# A minibinder for an HTH hxlR-type domain

The target is an HTH hxlR-type domain-containing protein from Streptosporangiaceae.

Target: MGRQESSAEFSDPTPVFQPLQLPPPASNAFDVLTRRWVPQVLYLLCQRQARFSELARALPTMSRRVLMQRLRQLEDEQLIQRIVTPGPPTRITYEITDLGAGLGATLRHAEMWGERYLKARPLP

Starting binder: VSELVRLFIDVFFRLYGIVERIFRERPERAGGRDRRWRRRLRDEIEDILVRAFERFLREAEAEQ

In silico complex, binder last:
Amino acid sequence: MGRQESSAEFSDPTPVFQPLQLPPPASNAFDVLTRRWVPQVLYLLCQRQARFSELARALPTMSRRVLMQRLRQLEDEQLIQRIVTPGPPTRITYEITDLGAGLGATLRHAEMWGERYLKARPLP
Amino acid sequence: VSELVRLFIDVFFRLYGIVERIFRERPERAGGRDRRWRRRLRDEIEDILVRAFERFLREAEAEQ
Repeated sequence: MGRQESSAEFSDPTPVFQPLQLPPPASNAFDVLTRRWVPQVLYLLCQRQARFSELARALPTMSRRVLMQRLRQLEDEQLIQRIVTPGPPTRITYEITDLGAGLGATLRHAEMWGERYLKARPLP
Repeated sequence: VSELVRLFIDVFFRLYGIVERIFRERPERAGGRDRRWRRRLRDEIEDILVRAFERFLREAEAEQ
């Protein structure tokens, strides 16, 4: 759908023409949210901390190389942190940080939209 | 013990990053076959590192 491909006759009843902008906060959030598998990994860690193997099992179509790469990136950006709990047995888990949890509400709203979308378009 | 586990995990992540850096720092060769061959080699090395990492995690987490 082109942008108003030809100012269809008054389809904007009270328009105040303003240039479209993608401000830096939105651009930054979308940079994170559009990385493949990142929203899914963050969504899972919003449920509870998890081991590497648990994340891999929850997302079986994601390769383990990609999971390692995503965890490395998210940790570098302080959206998650690694927790080593002394044993026996020693446990190594990943946990969402306060900064990463700030995206949690957004991800839950995306899930809520997904539920409405599924109900509006049931497949046979 | 937990400091050593943390250190080894950091080593695996750093090694993985070094491999990615090595194979990404030579994009000036626009030859398609060399690009495919380098990508396969990178994937094989990264697979070895990931398998070693997973084995390390299993052994660190299992007491048997």

All structures and binding effects here are computed, not measured, and may be mistaken.

## The binder's tail and the contacts near target Met68

The first mutant has alanine in place of Glu63, a tail residue resting against target Pro89. The model says this swap leaves the interface intact. Alanine only grazes the proline, so that contact probably contributes little. The starting binder remains the working design.

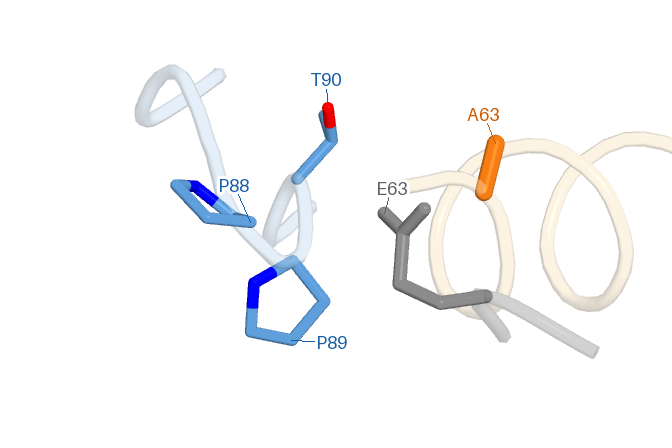
Alanine replaces Glu63 near target Pro88, Pro89 and Thr90, with the old side chain gray, the new one orange and target residues blue. Here and below, any dashes link polar atoms that lie close in one sampled model; a bond that most other predictions lack is treated as absent in the text.

Next comes tryptophan in place of Phe12, which brushes target Met68 from helix 1. Predicted binding deteriorates, and the swap is dropped. The model cannot place this mutant reliably; perhaps the larger ring does not fit.

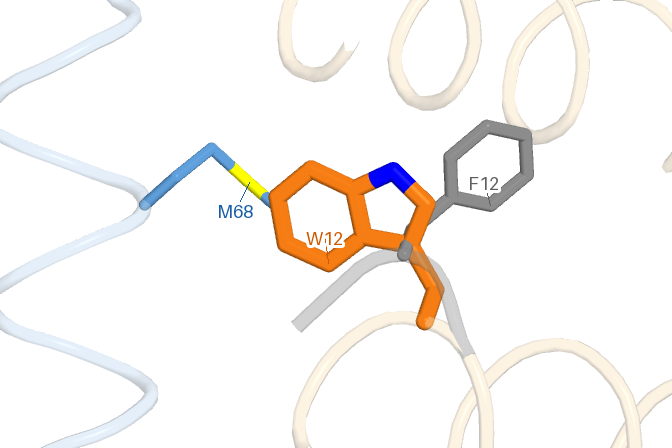
Tryptophan replaces Phe12 near target Met68.

Helix 2 now receives proline in place of Glu46, which forms a salt bridge with target Arg65, and leucine in place of Phe53, which lies against target Phe52 and Met68. The binder is predicted to hold on more loosely than the working design does, and neither swap stays. Its pose is uncertain. Proline disrupts helices and leucine offers less surface than phenylalanine, so either could be responsible.

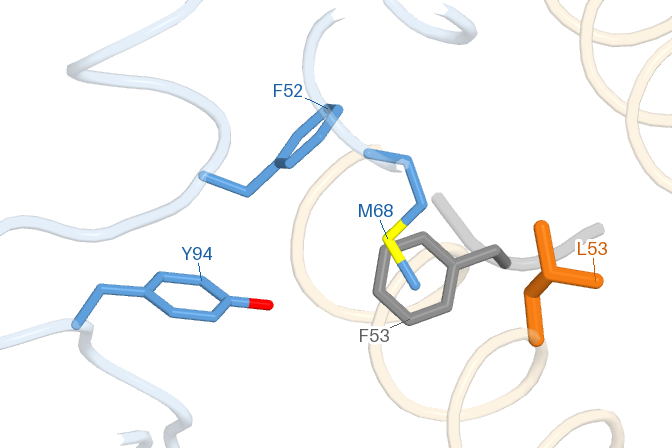
Leucine replaces Phe53 near target Phe52, Met68 and Tyr94.

## Target Arg72, Arg64 and their surroundings

Consider aspartate in place of Gly17, a helix 1 residue just within reach of target Arg72. Introduced into the binder, it improves predicted affinity, and this mutant becomes the working design. Asp17 forms a salt bridge with Arg72, while binder Phe13 loses touch with target Leu71. The gain plausibly comes from giving the arginine a polar partner, and perhaps from removing a flexible glycine from a helix.

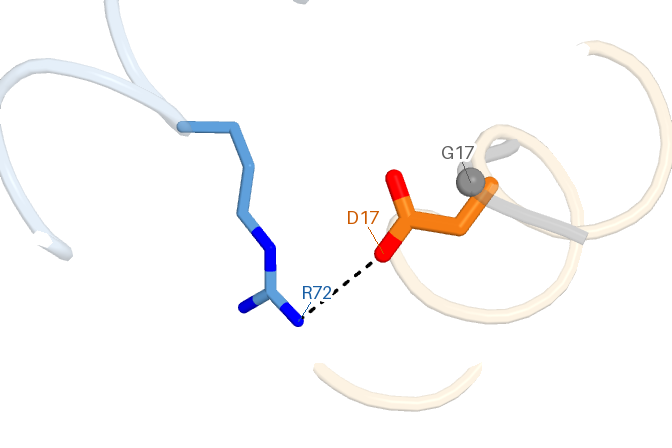
Aspartate replaces Gly17 near target Arg72.

The next mutant has aspartate in place of Glu54 and leucine in place of Glu61. Glu54 leans on target Phe52 and pairs with Arg64; Glu61 pairs with target Arg51 and hydrogen-bonds to the backbone of Ile92. This sequence is predicted to bind far more loosely and is discarded. No dependable pose emerges. Shortening one acid and removing the other may break both salt bridges, but the effects cannot be separated.

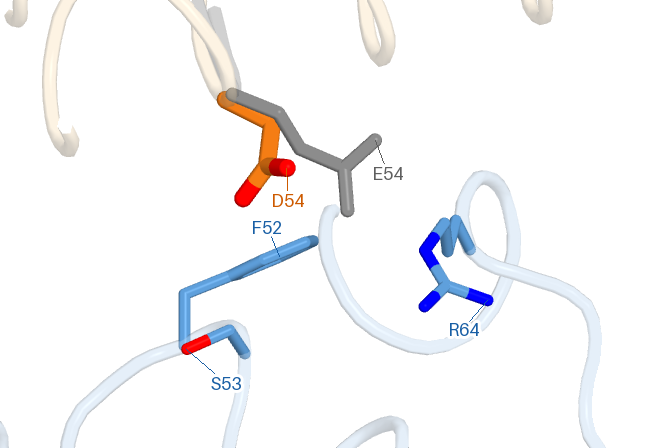
Aspartate replaces Glu54 near target Phe52, Ser53 and Arg64, with the mutant overlaid on the earlier pose.

Now take methionine in place of Asp10, the partner of target Arg82, with isoleucine in place of Val50, which touches target Arg64, Arg65 and Met68. The model says the pair weakens the interface, so neither is kept. Ile50 additionally reaches target Phe52, but Met10 finds no lasting contact, and binder Val5 leaves target Val84 and Ile92. The lost salt bridge or a shift caused by the bulkier isoleucine could explain this.

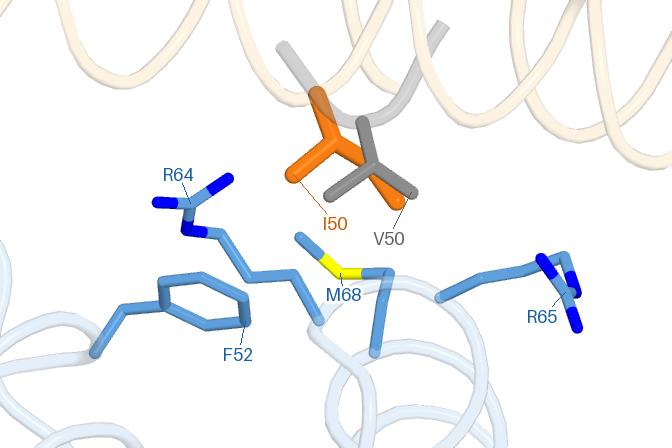
Isoleucine replaces Val50 near target Phe52, Arg64, Arg65 and Met68.

Further along helix 2 comes glutamate in place of Leu57, which sits against target Phe52 and Ile92. Predicted binding improves greatly, making this the working design. Glu57 lies along target Arg51 and hydrogen-bonds to the backbone of Phe52 and Ser53, and to the Ser53 side chain. These groups presumably need an acceptor, which leucine cannot supply. Elsewhere, binder Glu46 loses its salt bridge with target Arg65.

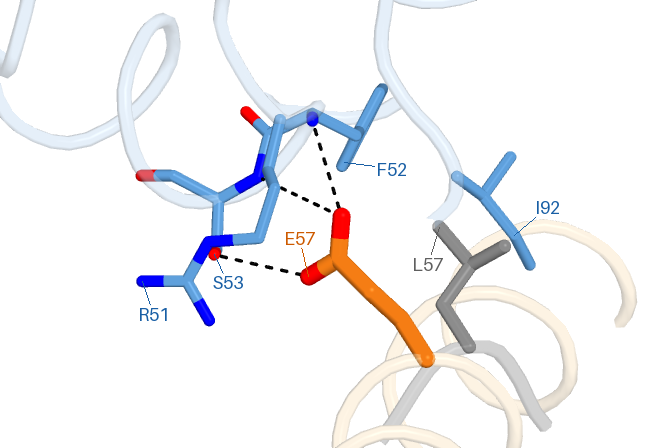
Glutamate replaces Leu57 near target Arg51, Phe52, Ser53 and Ile92.

## The target helix from Arg65 to Arg72

Here we have tyrosine in place of Phe13, whose ring contacts target Met68, Arg72 and Arg82. The binder is expected to hold on far more loosely than the working design does, so phenylalanine stays. Tyr13 hydrogen-bonds to target Arg82 and Tyr94 but leaves Met68. Accommodating the hydroxyl may displace the ring: new hydrogen bonds need not mean a better fit.

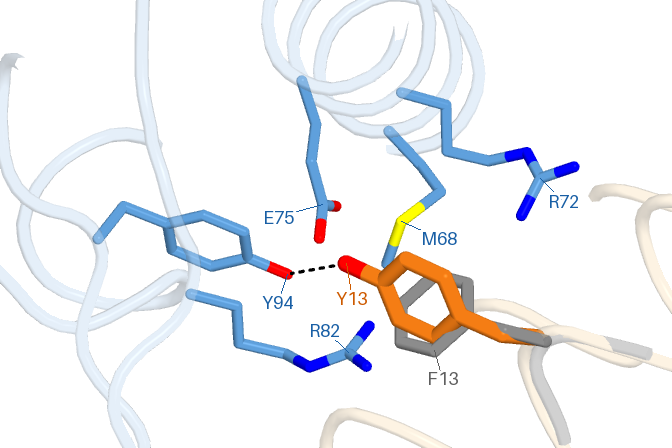
Tyrosine replaces Phe13 near target Met68, Arg72, Arg82 and Tyr94.

Another mutant carries tyrosine in place of Glu46, which now rests on target Arg65 and hydrogen-bonds to Gln69. Predicted affinity is compromised, and the swap is set aside. Tyrosine still touches Arg65 but loses the hydrogen bond, suggesting that an acid suits this polar spot better.

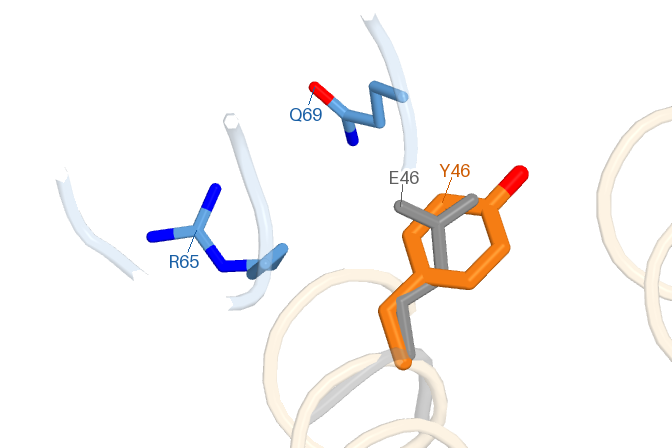
Tyrosine replaces Glu46 near target Arg65 and Gln69.

Next is asparagine in place of Asp17, the salt-bridge partner of target Arg72. This sequence is predicted to bind about as tightly, and the working design keeps aspartate. Asn17 hydrogen-bonds to Arg72, while binder Glu20 takes over the salt bridge. The charge apparently need not sit at position 17 itself.

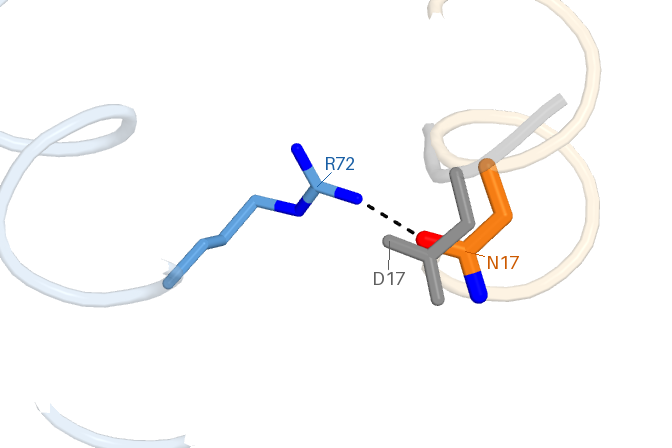
Asparagine replaces Asp17 near target Arg72.

The same salt-bridging position then receives phenylalanine in place of Asp17. The model says this greatly weakens the interface, and aspartate again stays. The ring hardly meets target Arg72. Taken together, the swaps here suggest a preference for a compact side chain that can hydrogen-bond to the arginine.

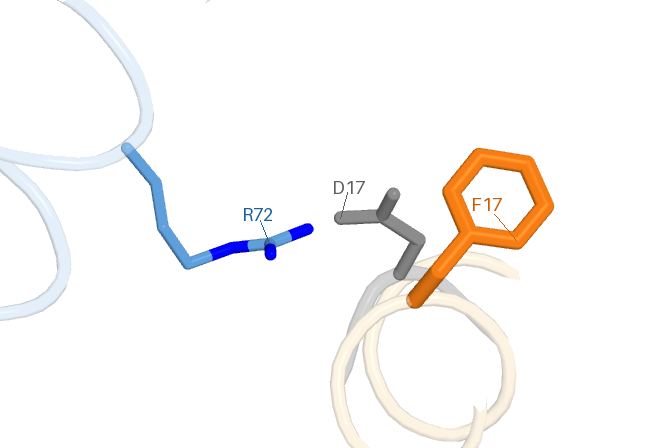
Phenylalanine replaces Asp17 near target Arg72.

## Around target Phe52

This mutant combines leucine in place of Phe12, which touches target Met68, with leucine in place of Glu57, which hydrogen-bonds to target Phe52 and Ser53. Predicted binding deteriorates sharply, and both are rejected. Leu12 scarcely reaches Met68, and Leu57 returns to target Phe52 and Ile92 without those bonds. Undoing the earlier gain at 57 probably explains much of the loss, though Leu12 may contribute.

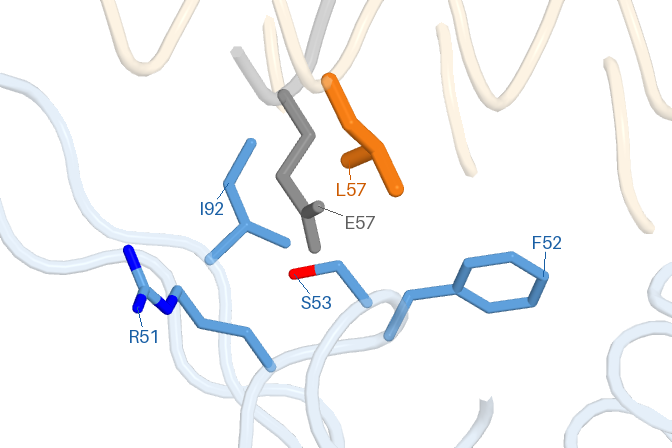
Leucine replaces Glu57 near target Arg51, Phe52, Ser53 and Ile92.

Now consider isoleucine in place of Phe53, which lies against target Phe52 and Met68. The modelled grip is far looser than the working design's, so the swap is dropped. Ile53 keeps Phe52 and reaches target Ile92, but both it and binder Phe12 lose Met68. A smaller, branched side chain seems unable to span this hydrophobic patch.

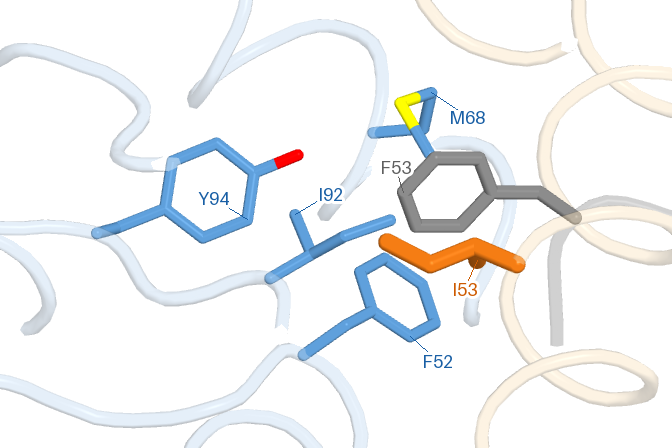
Isoleucine replaces Phe53 near target Phe52, Met68, Ile92 and Tyr94.

One position along comes arginine in place of Glu54, which touches target Phe52 and pairs with Arg64. Predicted affinity is severely compromised, and glutamate is retained. The model finds no trustworthy pose. Reversing the charge likely turns attraction to Arg64 into repulsion.

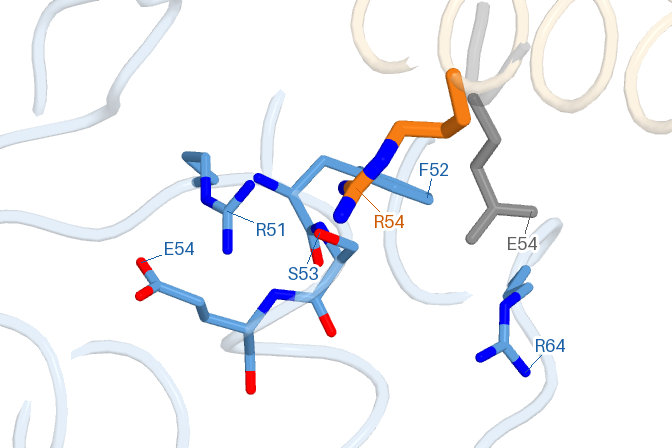
Arginine replaces binder Glu54 near target Arg51, Phe52, Ser53, Glu54 and Arg64, with the mutant overlaid on the earlier pose.

## Helix 1 and the binder's C-terminal end

We turn to tryptophan in place of Tyr16, which contacts target Met68 and Arg72, with leucine in place of Ala60, which skims target Thr90. This sequence is predicted to bind more tightly and becomes the working design. Trp16 keeps both contacts and adds target Gln69, while Leu60 settles against target Thr90 and Ile92. Both plausibly bury more surface, but neither can be credited alone.

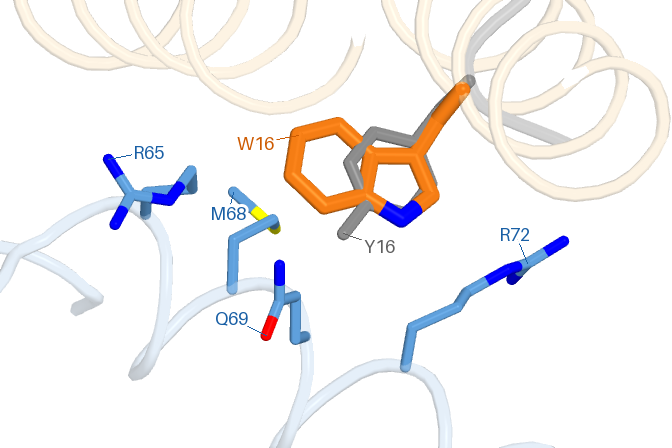
Tryptophan replaces Tyr16 near target Arg65, Met68, Gln69 and Arg72.

Another mutant has serine in place of Phe13, which contacts target Met68, Arg72 and Arg82, and glutamine in place of Glu63, which now has no stable partner. The model says the interface holds up about equally well, and the working design is unchanged. Ser13 hydrogen-bonds to Arg72, Gln63 brushes target Pro88 and Pro89, and binder Ile9 regains target Arg82. These contacts may offset the missing ring. Tyrosine's earlier cost may therefore reflect poor fit more than a need for phenylalanine.

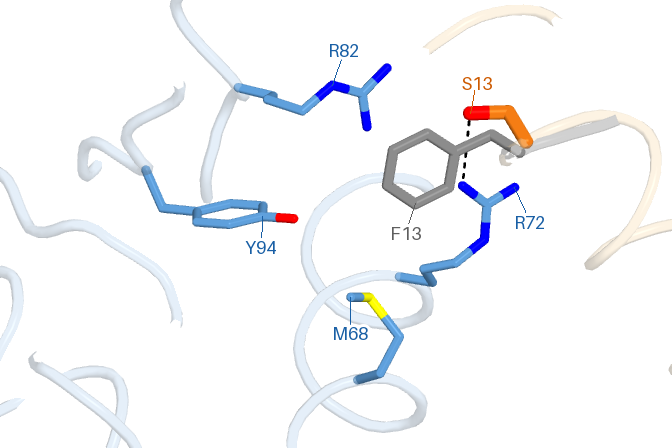
Serine replaces Phe13 near target Met68, Arg72, Arg82 and Tyr94.

## What the target wants

The best design overall carries Trp16, Asp17, Glu57 and Leu60. It is predicted to bind far better than the starting binder, with a confidently modelled interface.

Final binder: VSELVRLFIDVFFRLWDIVERIFRERPERAGGRDRRWRRRLRDEIEDILVRAFERFERELEAEQ

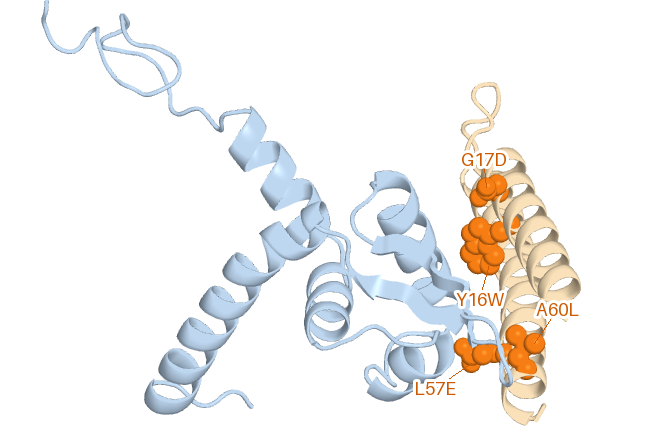
The final complex shows the target in pale blue, the binder in pale orange and the side chains changed from the start as orange spheres.

The predictions favor a hydrophobic center surrounded by acidic and polar groups. Binder Phe12, Phe13, Trp16, Val50 and Phe53 gather around target Met68, with the last two also covering Phe52. Binder Val5, Ile9, Phe56 and Leu60 cover target Ile92.

Around this center, the predictions favor glutamate at binder position 57 to hydrogen-bond with target Phe52 and Ser53, glutamate at 54 facing target Arg64, and aspartate or asparagine at 17 facing target Arg72. Binder Glu46 meets target Gln69. Binder Asp43 and Asp47 pair with target Arg65, and Glu61 with target Arg51 and Arg91, though these acids are never varied alone. Position 63 appears tolerant.

The predictions argue against a positive charge at binder position 54, leucine at 57, isoleucine at 53, phenylalanine at 17, tyrosine at 13 or 46, and tryptophan at 12.